Q: What surface does the binder cover? The target is an EthD domain-containing protein from Herpotrichiellaceae, possibly just one domain of it.

Target sequence: MSLQKVDRISILCKRKPGISEDEFHNYWANHHGPLCQELLCKYGIIKYNQFHITPEYKDKLAAFGVQAPSYDGMAEFLVHRFEDMVTFFTAPEYLEKIRPDELKFVDQDTIIFLAGVDYVVVDNNKPVVHKGDSAFSDRRMKNIYPSKL

Starting binder: MKTFPIKPTYTQADLEEVLAELVSIGATLKAIEDDDSEEADQLSAQLVANFFLVRHILKQSEKKLQ

Predicted structure:
């Protein structure tokens, strides 16, 4: 298994006040996502994933008495270096085209950034064995992510 | 290494200055092969600080247009 250096940046958000959950999820997946695709690839984003916290799953957890967070989504980015994400989010094309689109459906005051590393223990239903330099005990740990993303 | 003072309001010129500094820091980090160095750590910290300053300036500007 070939490992690559990967950082994860995750961004939690709530939908903009005044739009429904259906509007948020449909717009994010069907309009905003496609709008971002080419630019994300251009700026070296390894993977962009949308985690949709939909009413169906909020209702399922609530039916079992599990308190669900009031967030509606989490954008997840895998990058080689943190600065690749910064470069994307400050690029002229982002500022001109992507940022104004975000303002249509995201509550900007609710944004929470999470940054970290993935330590993959099981991948595609198979254990991942970490030995030597891949062990998490290294403060400067290399990211442990399968090279076939 | 340029630093930016904390201000109650920021201008378009301020935004452009911070963006230019981010480009400079990014280019320097891209040229550094040893990402474990103290220099890389310091530049990365400044990159993060300036990135969130850009986001703050953008949010401040966008609220004035509401």
């Amino acid at each position: 298994m070939s490992l690559q250096k990967v950082d994860r940046i995750s961004i939690l958000c709530k939908r903009k006040p005044g739009i429904s959950e259906d509007e948020f999820h449909n717009y994010w997946a069907n309009h905003h996502g496609p709008l971002c695709q080419e630019l994300l690839c251009k700026y070296g984003i390894i993977k962009y994933n949308q985690f949709h916290i939909t009413p169906e799953y909020k209702d399922k957890l609530a039916a079992f008495g599990v308190q669900a967070p009031s967030y509606d989504g989490m954008a997840e980015f895998l990058v080689h270096r943190f600065e690749d994400m910064v470069t994307f989010f400050t690029a002229p094309e982002y500022l001109e085209k992507i940022r104004p689109d975000e303002l249509k459906f995201v509550d900007q005051d609710t944004i929470i950034f999470l940054a970290g590393v993935d330590y993959v223990v099981v991948d595609n239903n198979k254990p991942v064995v970490h030995k030597g330099d891949s062990a998490f005990s290294d403060r400067r740990m290399k990211n442990i992510y399968p090279s076939k993303l | 290494m340029k630093t930016f003072p904390i201000k109650p309001t920021y201008t378009q010129a301020d935004l452009e200055e911070v963006l230019a500094e981010l480009v400079s820091i990014g280019a320097t980090l891209k040229a550094i092969e040893d990402d474990d160095s103290e220099e890389a750590d310091q530049l990365s910290a400044q990159l993060v600080a300036n990135f969130f300053l850009v986001r703050h300036i953008l949010k401040q500007s966008e609220k004035k247009l509401q």

A: The two helices of this 66-residue minibinder lie across a largely helical face. Target F82, V86, F89, L95 and the strand residue F113 offer hydrophobic surface, with charged R81, E83, R99 and D109 nearby. All structures and outcomes here come from computation, with no lab measurement.

Q: What does the swap F52Y do in the binder's second helix?

A: F52 rests against target F113. Computed binding goes down sharply, with no reliable placement of the binder. The added hydroxyl may be hard to accommodate in hydrophobic surroundings.

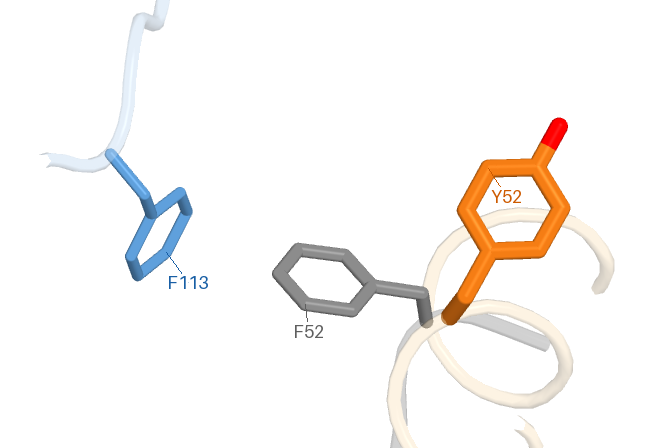
F52Y beside target F113, with the old side chain gray, the new one orange and target residues blue. Throughout, dashed lines are the polar contacts of just the one model drawn; the discussion ignores those that don't recur across predictions.

Q: What about S44R, in the same helix?

A: S44 has no steady target contact. The swap is expected to enhance affinity greatly, so this becomes the working design. R44 reaches target E83, plausibly helped by its length and opposite charge. The binder also shifts: its L22 trades target V86 for T90 and L95, and its V23 meets target P92.

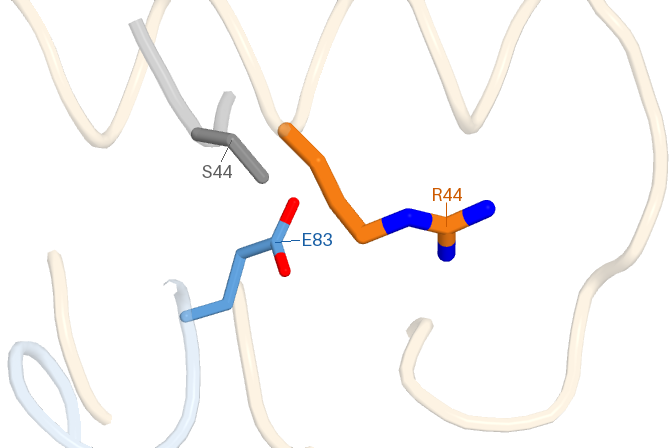
S44R and target E83, with the old binder overlaid on the new pose.

Q: And E33D, R44Y and F51W together?

A: E33, in the binder's loop, forms a salt bridge and a backbone hydrogen bond with target R81. R44 touches target E83, and F51, in the second helix, touches target V86, F89 and T90. The variant is predicted to diminish binding greatly. D33 keeps only the salt bridge, Y44 hydrogen-bonds to target E83, and W51 trades target T90 for F113. The binder shifts away from target P92, but no single swap can be blamed.

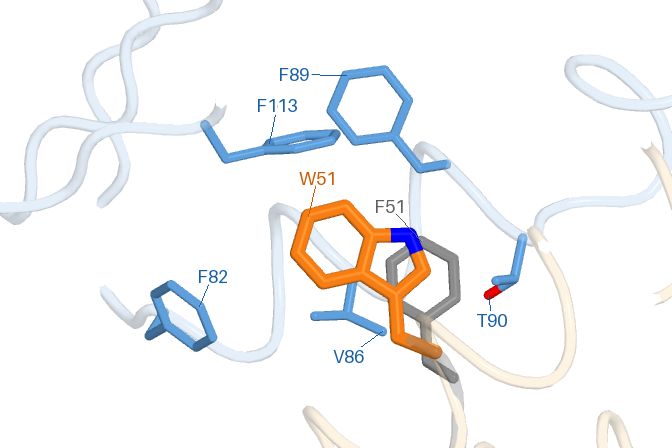
F51W among target F82, V86, F89, T90 and F113.

Q: What happens with A27E, in the first helix?

A: A27 makes no lasting contact with the target. Computed binding holds about level. Glutamate finds no partner either, which probably explains the tolerance.

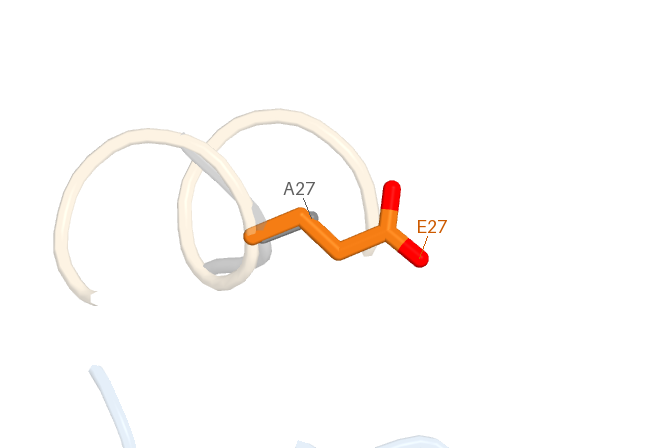
A27E, with no target residue close enough to draw.

Q: How about Q42K, R44S and A45K?

A: Of these second-helix residues, only R44 touches the target, at E83. Computed binding goes down steeply. None of the replacements makes steady contact, and the shifted binder lets go of target P92. Losing arginine is the likely cause, since S44R alone had the opposite effect.

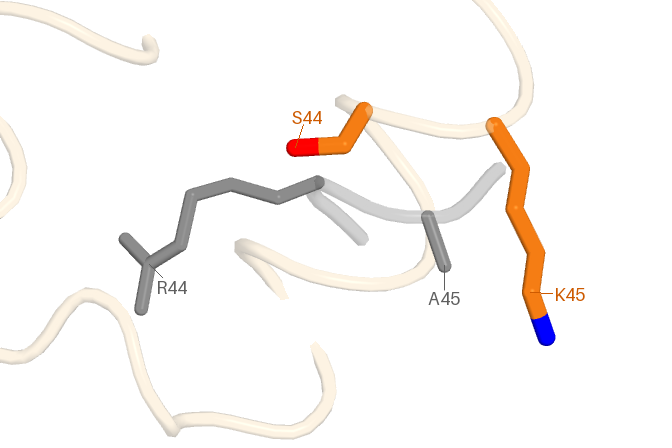
R44S and A45K, with the old binder overlaid on the new pose and no target residue within drawing range.

Q: What of V23I, E33P and F51M?

A: First-helix V23 touches target P92, E33 holds target R81, and F51 covers target V86, F89 and T90. The set is expected to reduce affinity greatly. I23 and P33 lose their partners, while M51 trades target F89 for F113. Any of these losses could contribute.

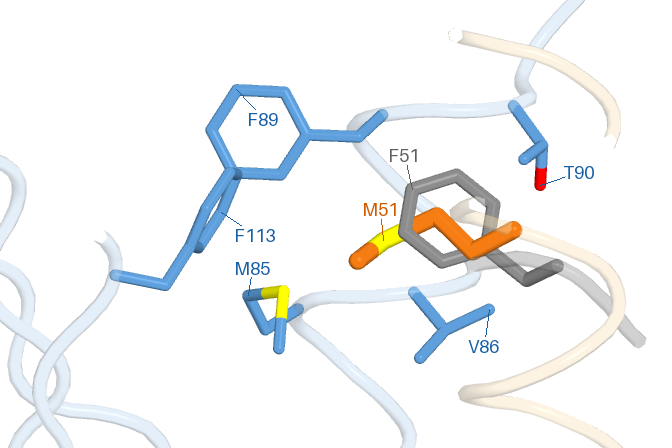
F51M with target M85, V86, F89, T90 and F113.

Q: And G26A, L29M and F51Y?

A: In the first helix, G26 grazes target T87 and T90, and L29 lies against target E83 and V86. F51 also meets V86. Computed binding goes far down, leaving no dependable pose. Crowding at 26 or the hydroxyl at 51 might be responsible.

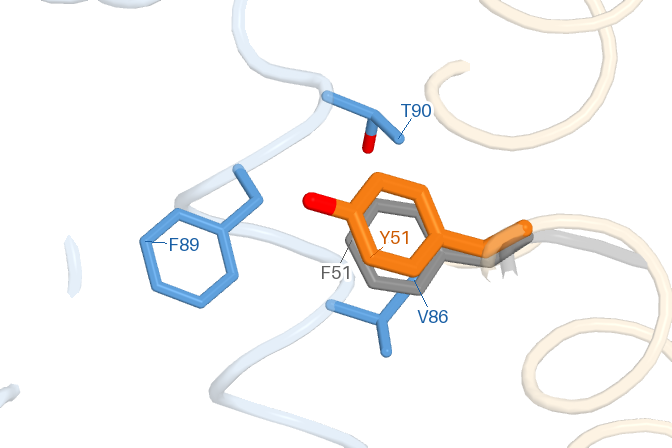
F51Y beside target V86, F89 and T90.

Q: How do L22H, V48Y and F51S fare?

A: First-helix L22 touches target T90 and L95, second-helix V48 touches target F82 and V86, and F51 sits on target V86, F89 and T90. The variant is predicted to diminish binding severely, and its placement is uncertain. Changing both size and polarity probably disrupts the hydrophobic core of the interface.

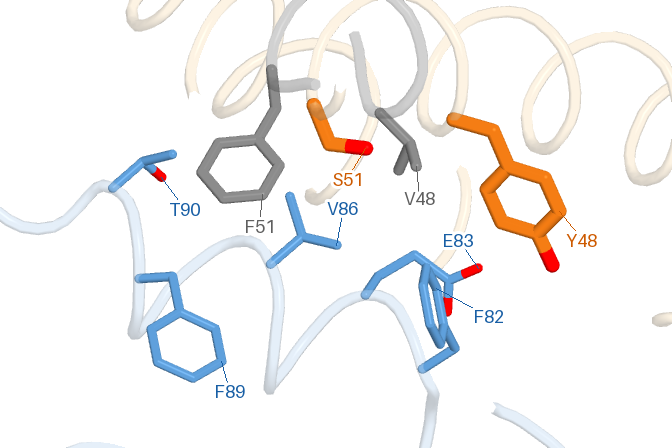
V48Y and F51S with target F82, E83, V86, F89 and T90.

Q: What about I25Y, R44E and K63V?

A: First-helix I25 brushes target V86, R44 meets target E83, and second-helix K63 forms a salt bridge with target D109. Computed binding goes down heavily, without a trustworthy pose. E44 could repel target E83, and valine cannot form a salt bridge, though neither effect is isolated.

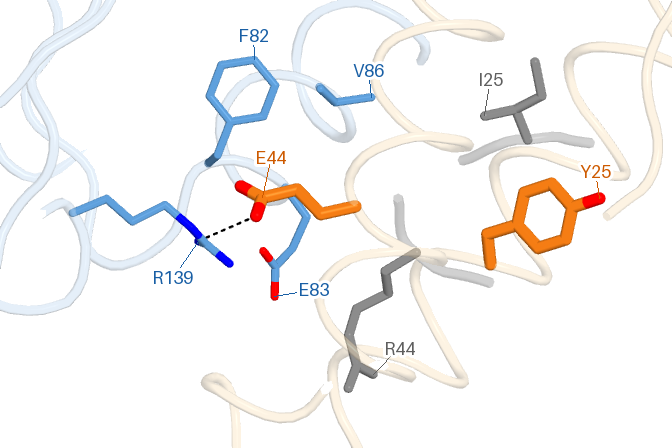
R44E and I25Y with target F82, E83, V86 and R139.

Q: What does L29R do alone?

A: L29 lies against target E83 and V86. The swap is expected to reduce affinity substantially. R29 forms a salt bridge with target E83, but leaves V86 and approaches the like-charged R81. The binder shifts, and its E33 loses the backbone hydrogen bond to R81. The new bridge apparently cannot repay those costs.

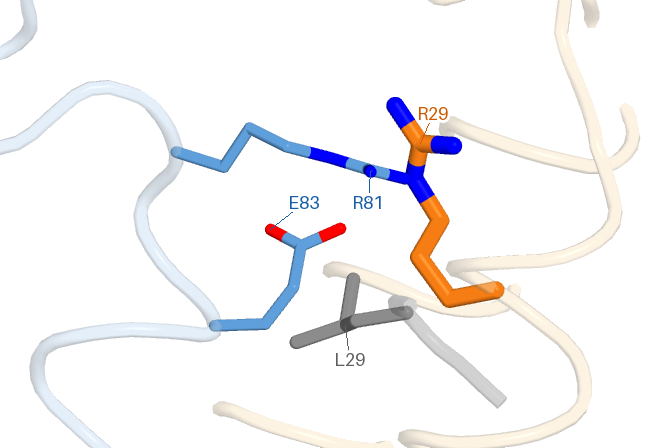
L29R with target R81 and E83, the old binder overlaid on the new pose.

Q: And L19T, E33N and L58A?

A: First-helix L19 touches target L95, E33 pairs with target R81, and second-helix L58 leans on target R99. Computed binding goes down. T19 only skims L95, A58 loses its contact, and N33 hydrogen-bonds to R81 without a salt bridge. Lost charge pairing or reduced packing could account for it.

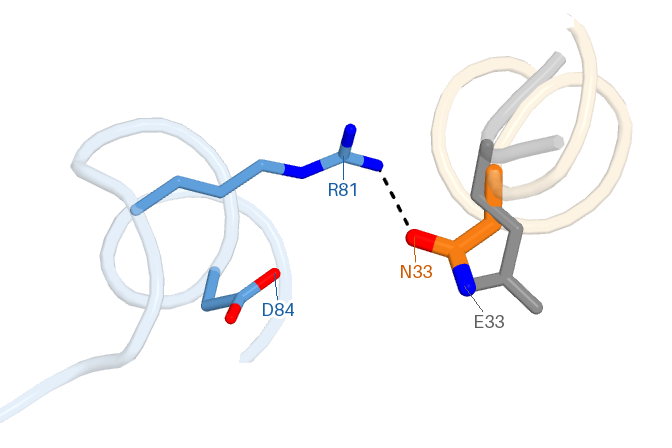
E33N near target R81 and D84.

Q: What about Q12K, L19K and I57A?

A: L19 touches target L95, while Q12 and I57, in the first and second helices, have no steady partner. The variant is predicted to boost binding and becomes the working design. K19 only grazes L95, and K12 and A57 stay clear. Binder L29 adds target T87, and binder E62 nestles against target R99. The swapped residues' own contacts don't explain the gain.

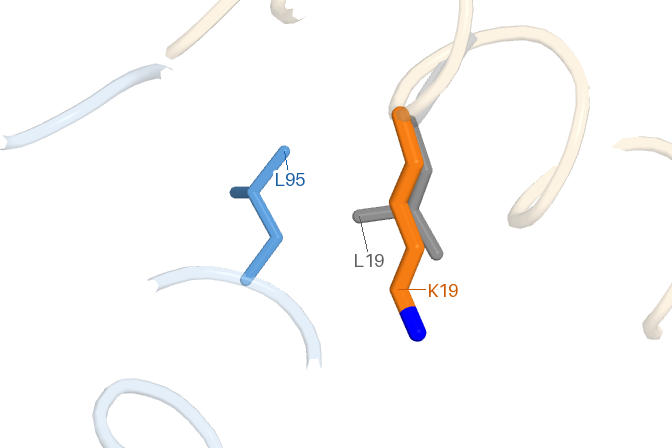
L19K beside target L95.

Q: How does N50H fare, in the second helix?

A: N50 has no regular target partner. Computed binding is essentially unchanged. Histidine also stays out of contact, so the interface probably feels little difference.

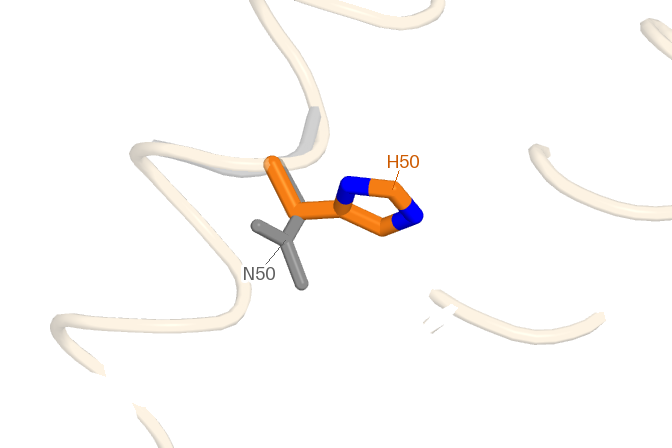
N50H, with no target residue near enough to show.

Q: And R44H, V48Y and E62W?

A: R44 touches target E83, and V48 touches target F82 and V86. E62, in the second helix, forms a salt bridge with target R99 and touches target L103. A large drop in computed binding follows, with no convincing pose. The rings may crowd the interface while giving up useful charges.

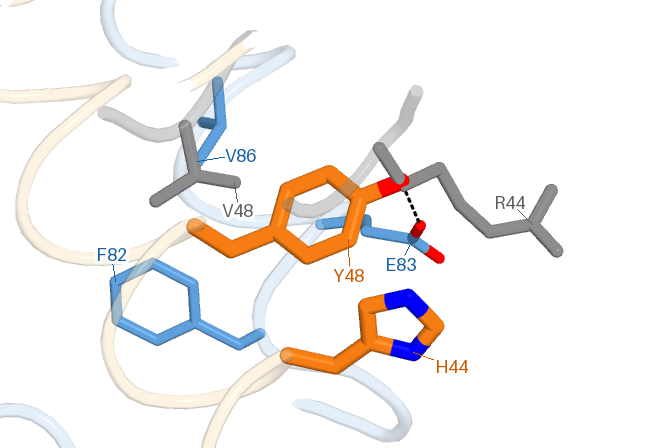
V48Y and R44H with target F82, E83 and V86.

Q: What does G26D do?

A: G26 lightly touches target T87 and T90. The swap is predicted to diminish binding greatly. D26 hydrogen-bonds to T90, but binder E33 loses its salt bridge with target R81. The spot probably has little room for a charged side chain.

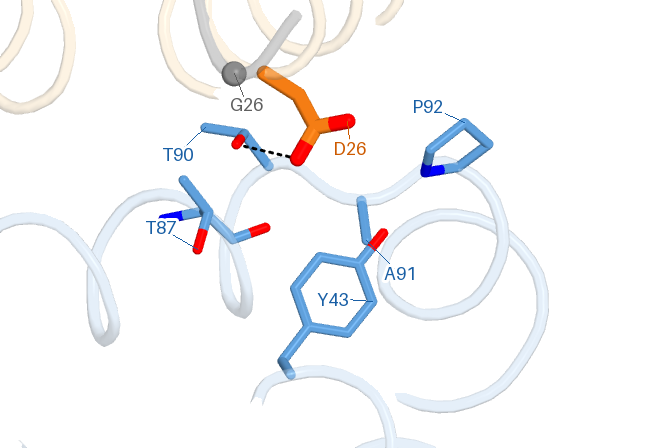
G26D among target Y43, T87, T90, A91 and P92.

Q: How about E33D, K59E and E62M?

A: E33 pairs with target R81 and E62 with target R99, while second-helix K59 hydrogen-bonds to the backbone of target Q108. Computed binding goes down sharply. D33 keeps its bonds but nears the like-charged target D84. E59 loses the hydrogen bond, and M62 touches target R99, P100 and L103 without a salt bridge. Together these probably worsen the polar fit.

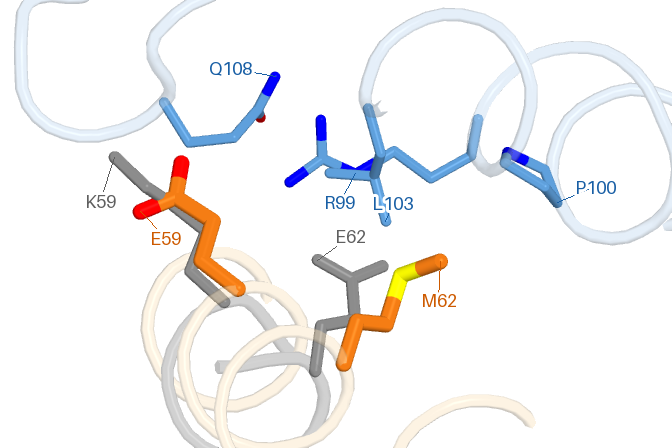
E62M and K59E with target R99, P100, L103 and Q108.

Q: What happens with L29V?

A: L29 now touches target E83, V86 and T87. Expected affinity stays about the same, so leucine remains. V29 keeps E83 and T87 but loses V86. A smaller hydrophobic residue seems sufficient, suggesting that arginine's trouble was more its charge or bulk than the lost V86 contact.

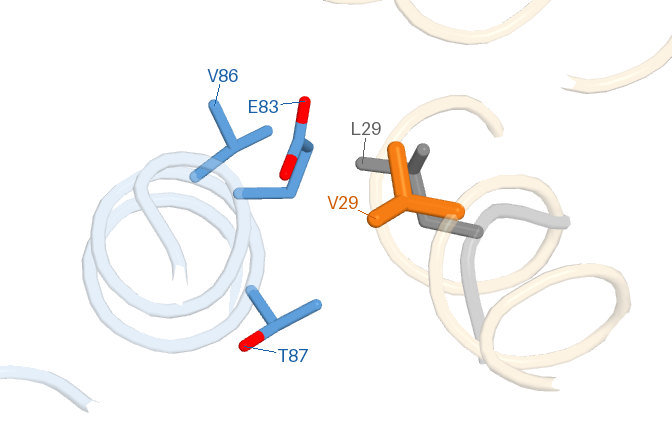
L29V with target E83, V86 and T87.

Q: And F51L?

A: F51 spans target V86, F89 and T90. The swap is expected to reduce affinity greatly. L51 leaves F89 and only brushes the others, and the binder shifts. Hydrophobicity alone seems insufficient, and phenylalanine's shape probably matters.

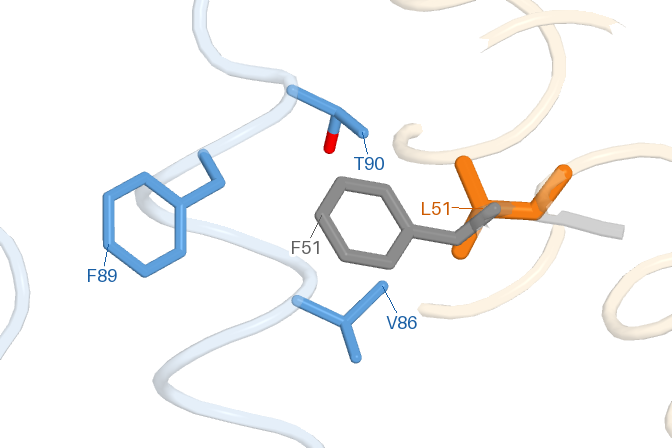
F51L beside target V86, F89 and T90.

Q: Which design ranks best overall?

A: The one carrying Q12K, L19K, S44R and I57A. Its computed binding is far above the start's, and its interface is modelled with confidence.

Final binder: MKTFPIKPTYTKADLEEVKAELVSIGATLKAIEDDDSEEADQLRAQLVANFFLVRHALKQSEKKLQ

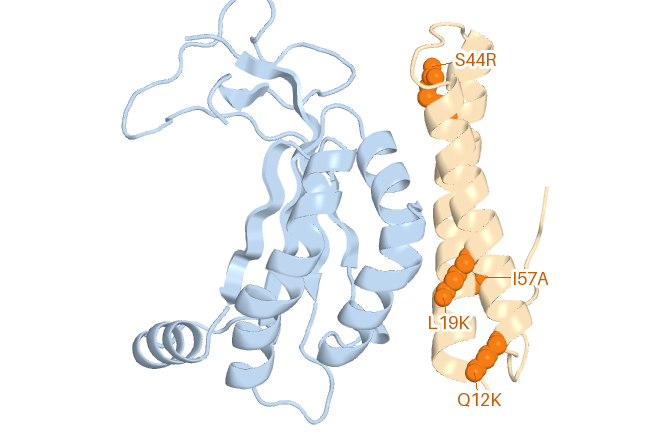
The final complex, with the target pale blue, the binder pale orange and side chains that differ from the start as orange spheres.

Q: What does this target want from a binder?

A: The predictions favor a closely fitted hydrophobic center: binder F51 on target V86, F89 and T90, and binder F52 on target F82 and F113. They also favor glycine at binder position 26, leucine or valine at 29, and arginine at 44, facing target E83.

Binder L22, V23 and V48 extend the packing, and binder E33, E62 and K63 pair with target R81, R99 and D109. Binder K59 bonds to the backbone of target Q108. These are worth keeping, although they were only swapped in groups.

The predictions disfavor leucine at binder position 51, tyrosine at 52, aspartate at 26 and arginine at 29, even though the last two gain polar bonds. Binder positions 27 and 50, out of contact with the target, tolerate the swaps tried.